# Editing a nanobody against an Htaa domain-containing protein

The starting design was a 122-residue nanobody (VHH) that could not be placed with confidence on its target, an Htaa domain-containing protein from Micrococcaceae. Every structure here, and every verdict on whether an edit helped or hurt binding, was computed rather than measured.

Target sequence: MMSEPTVERADLGMAWAVKESFVQYVQSMRDGRILLREGAAVTNTRQFYFPFRSRDHSYGDNFVLQFGGEARFLAHHGLMSVSICNPKIIVGPDGACLSIEQGNEIVHLAHLDLPAVSVEDGINMWANVPVALTSAGAAVFADSYSAGETLAPLTMRAPSFVEVS

Starting nanobody: QVQLVESGGGLVQPGGSLRLSCAASGRISSWSFNKIMAWFRQAPGQGLEAVATIYWYDGITYYADSVKGRFTISRDNSKNTLYLQMNSLRAEDTAVYYCAAKEGGSYKPKYWGQGTLVTVSS

A model of the two together, with the target as the first chain:
């Protein structure tokens, strides 16, 4: 009776439009495609949803939020491929960063300007978090954007803490 | 710094099959993120047409509508070799076939092979 369930809550995760003009560009191409995998979805507000996977608490106010799923944007006969895969938020003493997986590598995609957290019923929410592209992130977008480019803001919801009993 | 060499072209009857190979050597400095290779073709009097593309690390593929279901792109990571299996060949598939690789964030291929001729004729 008492197996410990893995709690996957539909309200937990990251919602992010990436960049509206980029998404519109892909959708305008005759061969443009957006693939959603591993639990990624599109919200009714045209944002991409990445399900929550885990939260690691580290020293001080530092923490890591791991999300899952993949949103992949294809155009130009498959020669353009942009993938947002397993996004991870890393909050450390020097600020907050969004990273993604690219093949076997991790790319530190963007800097985040974290706002004050909202807390309700054990859930942390960071709403409309500003996102600015790094130099490494520019390569992910086929150099369509420069470092420092403002991307769409993101919103994320995660458990306040993961208790070990 | 990258060399691409195609092989496997030739004369084949309609409905037949051929397998093209593209041996790659050298290094592309940007391949740590985006290892993408493709086959293009150029029929007599026609422009260059993208035929198939493969994303090296996860094996995701893209095909032109004209070849979907008949052609299969694949790779052998240990031999650094790209393949194109062409089945149910038609006269319209007659072309010079080129292997290509992209560099950096640009979606235009930088490295091209010399091409291999495929002729589909009775």
């Amino acid at each position: 009776m008492m197996s410990e369930p893995t709690v996957e809550r539909a309200d937990l995760g990251m919602a992010w439009a990436v960049k509206e003009s980029f998404v519109q560009y892909v959708q305008s191409m005759r061969d443009g495609r957006i693939l959603l995998r591993e639990g990624a979805a599109v919200t009714n507000t045209r944002q991409f949803y990445f399900p929550f996977r885990s939260r690691d608490h580290s020293y001080g106010d530092n923490f890591v939020l791991q999300f899952g799923g993949e949103a992949r944007f294809l155009a130009h006969h498959g020669l353009m491929s942009v993938s947002i895969c397993n996004p991870k938020i890393i909050v450390g003493p020097d600020g907050a960063c969004l990273s993604i997986e690219q093949g076997n590598e991790i790319v530190h995609l963007a800097h985040l300007d974290l706002p004050a957290v909202s807390v309700e019923d054990g859930i942390n929410m960071w709403a409309n978090v500003p996102v600015a592209l790094t130099s490494a992130g520019a390569a992910v977008f086929a150099d369509s954007y420069s470092a420092g480019e403002t991307l769409a803001p993101l919103t994320m919801r995660a458990p306040s803490f993961v208790e070990v009993s | 710094q990258v060399q691409l060499v195609e092989s496997g072209g030739g004369l084949v009857q309609p409905g037949g099959s051929l397998r093209l190979s593209c041996a790659a050597s050298g290094r592309i400095s940007s391949w740590s993120f985006n290892k993408i290779m493709a086959w293009f073709r150029q029929a007599p009097g026609q422009g260059l047409e993208a035929v198939a593309t493969i994303y090296w690390y996860d094996g995701i593929t893209y095909y032109a509508d004209s070849v979907k279901g008949r052609f299969t792109i694949s790779r052998d990571n240990s031999k650094n070799t790209l393949y194109l299996q062409m089945n149910s060949l038609r006269a319209e598939d007659t072309a010079v076939y080129y292997c290509a690789a992209k560099e950096g964030g640009s979606y235009k291929p930088k490295y091209w092979g010399q091409g291999t001729l495929v002729t589909v004729s009775s």

Residues are numbered sequentially along each chain, not by an antibody scheme. Each trial made one edit to the template, meaning the best design up to that point, and was compared with it.

## Trial 1: T53R

With T53R in CDR2, the binder was predicted to grip the target more loosely than the template did. A small hydroxyl side chain became a long, charged one, but neither version had a reliable pose, so contacts could not explain the loss.

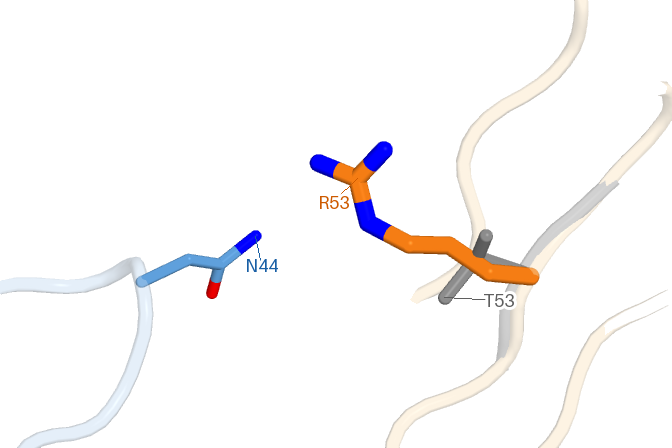
T53R near target Asn44, with the old binder laid onto the new pose, the old side chain gray, the new one orange and the target residue blue. In every panel, a dashed line is a polar contact in that particular model; some don't hold up in repeat predictions, and the text doesn't count them.

## Trial 2: S32L

The S32L variant's affinity was estimated to be lower than the template's. This CDR1 position became larger and more hydrophobic, but with the placement still uncertain, the cause stayed unclear.

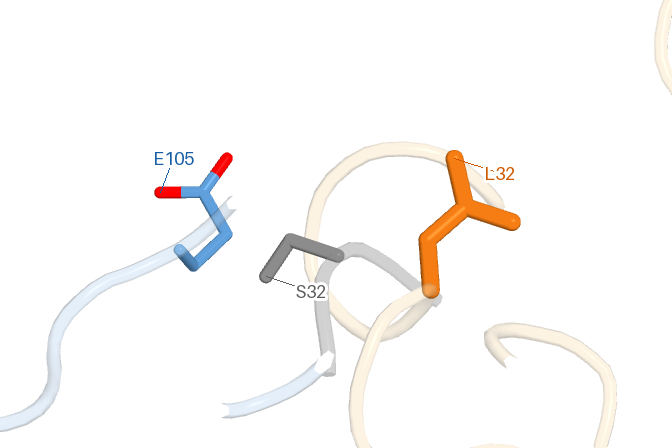
S32L in the binder, with target Glu105.

## Trial 3: Y57F

On this prediction, Y57F made little difference to binding. Removing the hydroxyl from this CDR2 ring seemed tolerated, though neither version docked convincingly. The starting design remained the template.

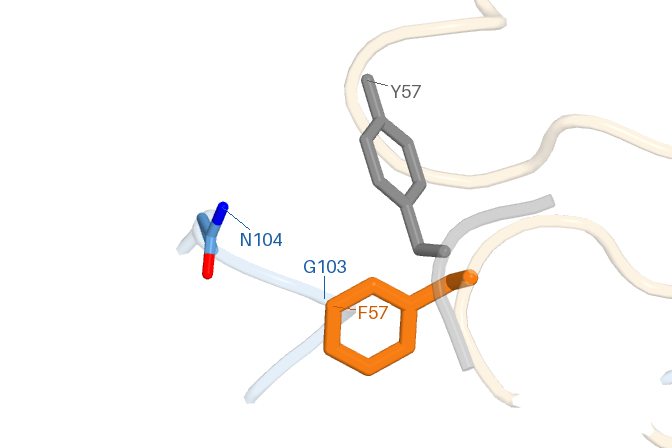
Y57F, with target Gly103 and Asn104.

## Trial 4: G105Y

With G105Y in place, predicted binding rose. The binder now had a credible pose, in which the new CDR3 tyrosine lay against target Gln102 and the helix residues Ala139 and Val140. The ring plausibly covered surface that glycine could not reach, and losing glycine may also have steadied the loop. This variant became the template.

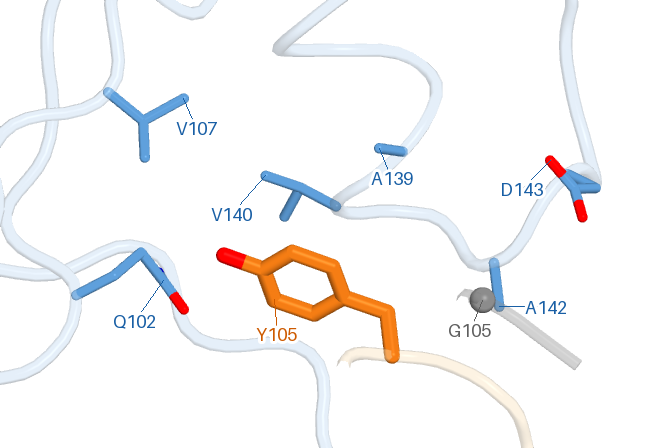
G105Y, with target residues including Gln102, Ala139 and Val140.

## Trial 5: D58R

In modelled binding, the D58R variant was severely impaired. Asp58 in CDR2 had formed salt bridges with Arg37 and Arg72 on the target's strands, whereas the variant had no dependable pose. Putting a positive charge beside two arginines probably turned attraction into repulsion, and the binder kept Asp58.

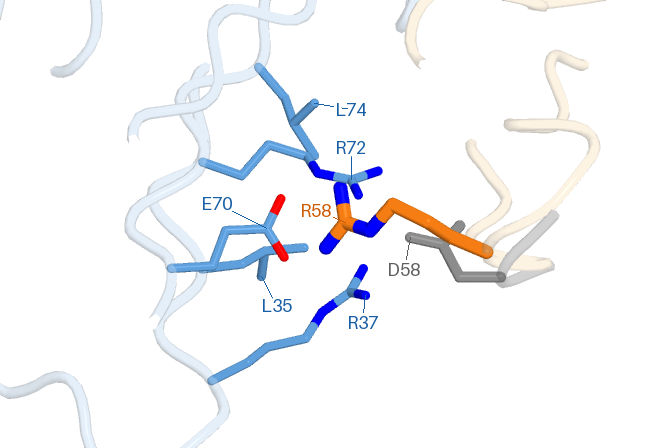
D58R laid onto the earlier design's pose, with target residues including Arg37, Glu70 and Arg72.

## Trial 6: Y105N

Following Y105N, computed binding was essentially unaltered. Asparagine gave up tyrosine's contacts with target Gln102 and Val140, but touched Ala139 and Ala142 and hydrogen-bonded to the Ala139 backbone. Binder Tyr107 also shifted from target Ala142 to Leu79. The gains apparently offset the losses, and Tyr105 stayed in the template.

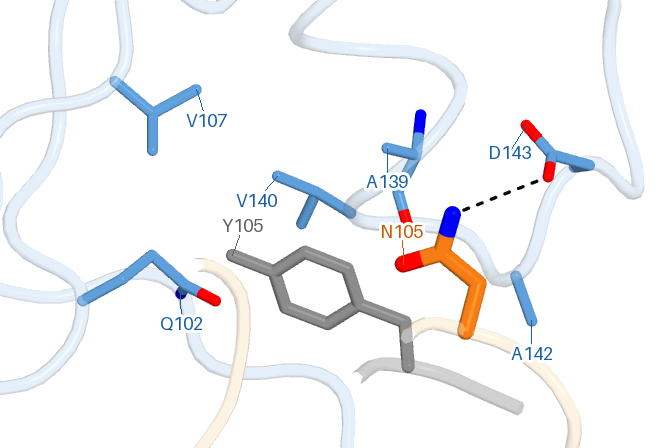
Y105N, with target residues including Gln102, Ala139, Val140 and Ala142.

## Trial 7: Y62T

Once Y62T was made, the binder was expected to hold the target far more loosely. Tyr62 in CDR2 had rested against target loop residues Asp31, His77 and Gly78, with a hydrogen bond to His77. With threonine, the pose became uncertain. A short, polar side chain may have covered this patch poorly, and the edit was dropped.

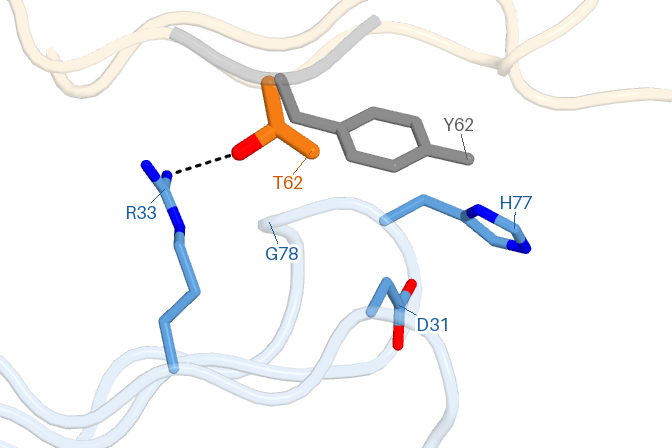
Y62T, with target Asp31, Arg33, His77 and Gly78.

## Trial 8: Y55N

The Y55N variant's affinity was estimated to be much higher than the template's. Tyr55 in CDR2 had pressed against target Leu74, Gly78 and Ser81 and hydrogen-bonded to the backbones of Gly78 and Met80. Asparagine only grazed target Arg72 and Ser81.

The surroundings changed too. Binder Thr53 moved from target Gly78 to Leu79, and binder Asp65 gained a salt bridge with target Arg30. Binder Phe40 and Tyr62 lost contact with target Leu79 and Gly78, respectively. My reading is that the bulky ring, despite its own contacts, had kept this target loop from seating well. Y55N joined G105Y in the template.

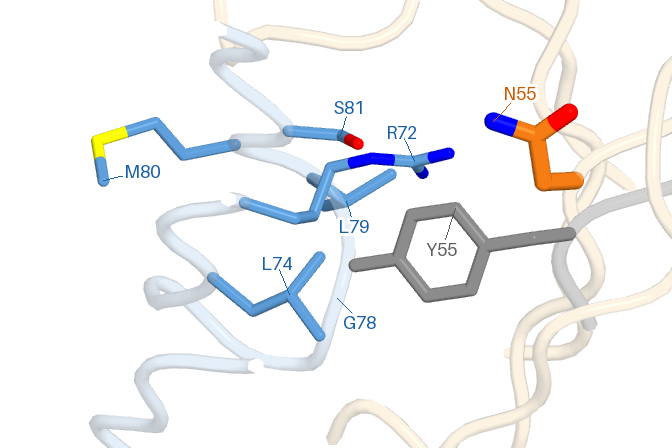
Y55N, with target Arg72, Leu74 and Gly78 through Ser81.

## Trial 9: T53Q

According to the prediction, T53Q made binding much weaker. Binder Thr53 had hydrogen-bonded to the backbone of target His77 while leaning on Leu79, and with glutamine no trustworthy pose emerged. Since arginine had also fared poorly, this site probably lacked room for a long side chain. Threonine was retained.

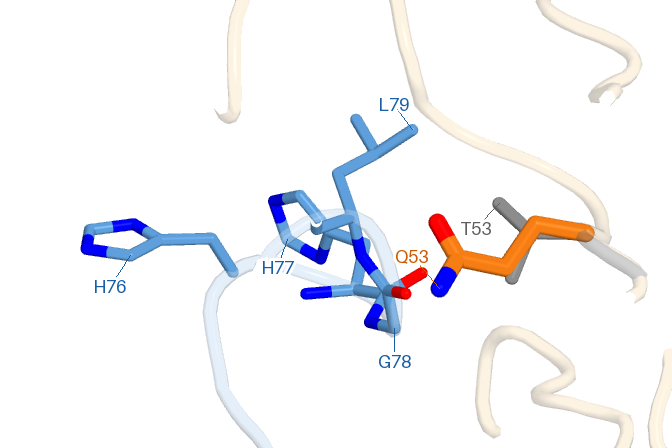
T53Q laid onto the earlier design's pose, with target His76 through Leu79.

## Trial 10: Y62V

With Y62V in place, modelled binding stayed about level. Valine lost tyrosine's hydrogen bond to target His77 but still lay against that residue and also reached Gly78. The salt bridge from binder Asp65 to target Arg30 disappeared, so neither polar interaction looked essential.

Valine resembles threonine in shape, which suggests that nonpolar contact mattered more than size, although the two were tried on different templates. The template kept Tyr62.

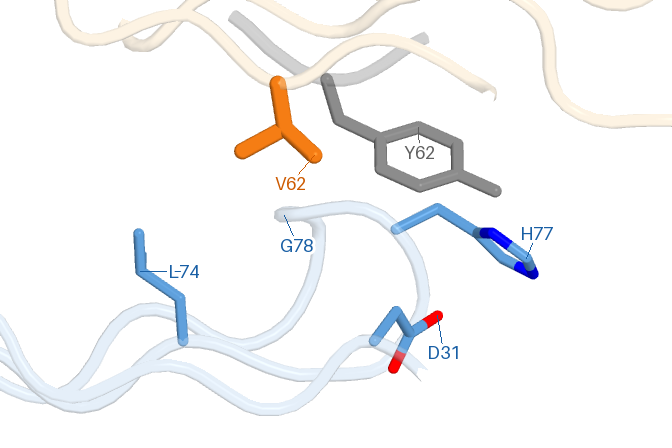
Y62V, with target Asp31, Leu74, His77 and Gly78.

## Trial 11: F33M

Binding-wise, the F33M variant was predicted to be roughly unchanged. Phe33 in CDR1 had contacted target Arg72, Ser83, Gln102 and Gly103, of which methionine kept Ser83 and Gly103. Binder Phe40 regained target Leu79, while binder Tyr107 lost target Ala142. Another sizeable hydrophobic residue seemed adequate here, but the edit was not carried forward.

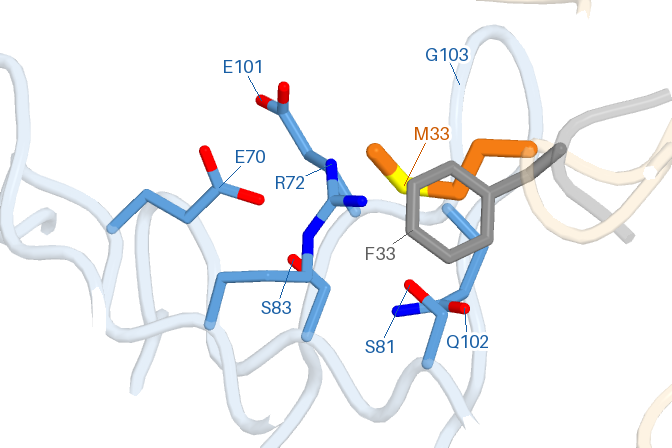
F33M, with target residues including Arg72, Ser83, Gln102 and Gly103.

## Trial 12: N55W

Following N55W, computed binding was reduced. Where asparagine had made only glancing contact, tryptophan sat against target Leu74 and Ser81 and hydrogen-bonded to the Gly78 backbone. Binder Thr53 and Tyr62 returned to target Gly78, while binder Thr53 and Lys102 lost target Leu79.

This echoed the tyrosine arrangement and supported the idea that a large ring here disturbed the neighbouring contacts. The binder kept Asn55.

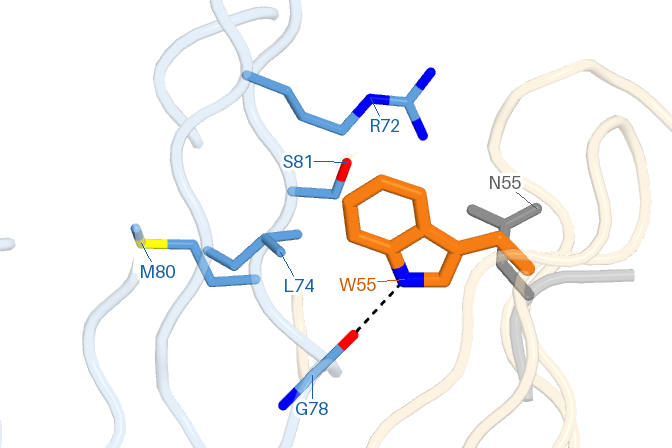
N55W, with target Arg72, Leu74, Gly78, Met80 and Ser81.

## Trial 13: T61D

After T61D, the binder was predicted to grip about as tightly as the template. Thr61 in CDR2 had only brushed target Arg33, and aspartate made a backbone hydrogen bond to it. No salt bridge formed, which may be why the added charge brought no clear benefit. The template did not change.

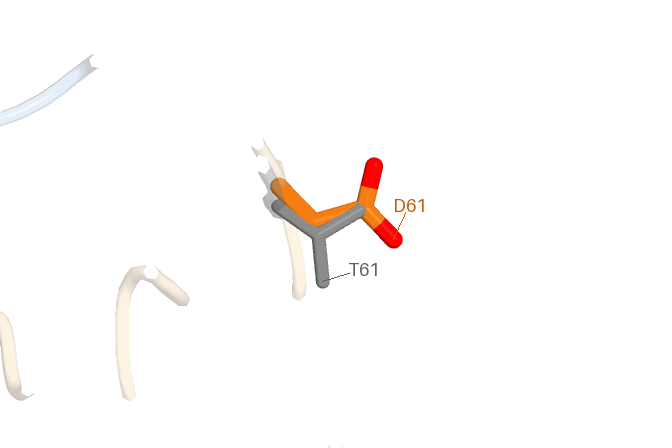
T61D, with no target residue close enough to be drawn.

## Trial 14: Y62R

The Y62R variant's estimated affinity was far below the template's. Tyrosine had packed against and hydrogen-bonded to target His77, whereas the arginine variant could not be placed reliably. A positive charge may have suited neither that contact nor the nearby target Arg33. The edit was discarded.

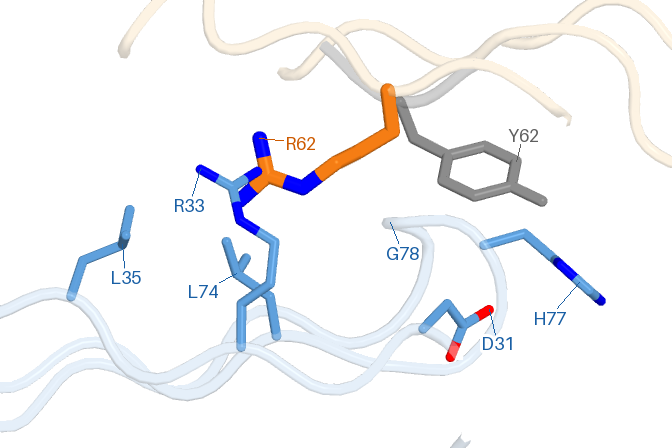
Y62R laid onto the earlier design's pose, with target residues including Asp31, Arg33 and His77.

## Trial 15: K35F

On this prediction, K35F made binding stronger. Neither lysine nor phenylalanine at this CDR1 position touched the target consistently, so the contacts did not explain the gain. An effect on the binder's own loops or charge is possible. K35F was added to the template.

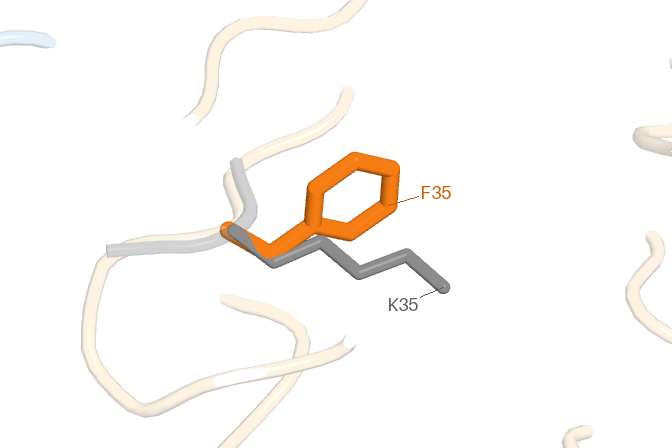
K35F, with no target residue near enough to be shown.

## Trial 16: Y105I

With Y105I in place, predicted binding fell. In this template, binder Tyr105 hydrogen-bonded to target Gln102 and lay against Ala139 and Val140. Isoleucine touched target Ala139 and Asp143 instead, and binder Tyr57 gained a hydrogen bond to target Asn104.

Unlike tyrosine and asparagine, isoleucine has no polar side-chain group, which may have been a drawback on this partly polar surface. The binder kept Tyr105.

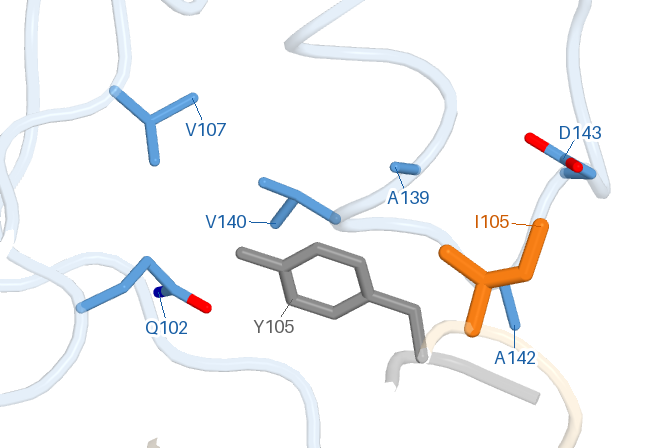
Y105I, with target residues including Gln102, Ala139, Val140 and Asp143.

## The best design: K35F, Y55N and G105Y

The best design of the series carried these three edits. Its predicted binding was far better than the starting design's, and its interface was modelled with confidence.

Final nanobody: QVQLVESGGGLVQPGGSLRLSCAASGRISSWSFNFIMAWFRQAPGQGLEAVATINWYDGITYYADSVKGRFTISRDNSKNTLYLQMNSLRAEDTAVYYCAAKEGYSYKPKYWGQGTLVTVSS

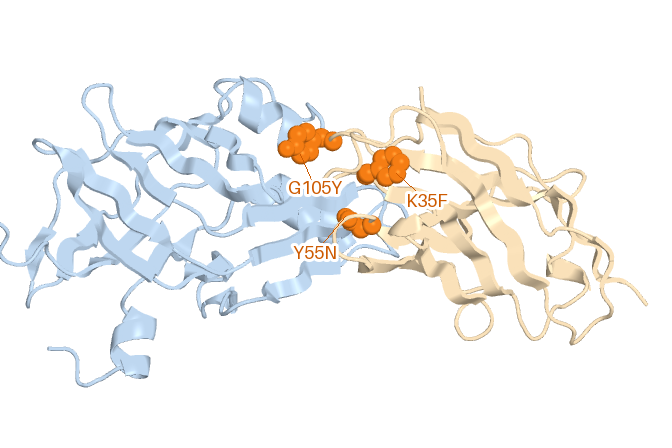
The final complex, with the target pale blue, the binder pale orange and the side chains that differ from the start as orange spheres.

## What this target wants from a binder

The predictions favored a binder that surrounded the target's His76 to Leu79 loop. Binder Ile36, Thr53, Lys102, Tyr107 and Pro109 gathered around target Leu79, while binder Ala50, Thr53 and Tyr62 met target His77. Beyond that loop, binder Asp58 paired with target Arg37 and Arg72, and binder Tyr105 covered the target helix at Ala139 and Val140.

On the binder, the favored side chains were a compact threonine at 53, a small asparagine at 55, an acid at 58, and tyrosine or valine at 62. Position 33 accepted hydrophobic phenylalanine or methionine, and 105 did best with tyrosine or asparagine, both able to pack and hydrogen-bond. Phenylalanine beat lysine at 35 without steady target contact.

The predictions argued against long side chains at 53, large aromatics at 55, positive charge at 58, threonine or arginine at 62, and glycine or isoleucine at 105. At position 55 they favored the residue that touched the target least, so an edit is best judged together with what happens to its neighbours.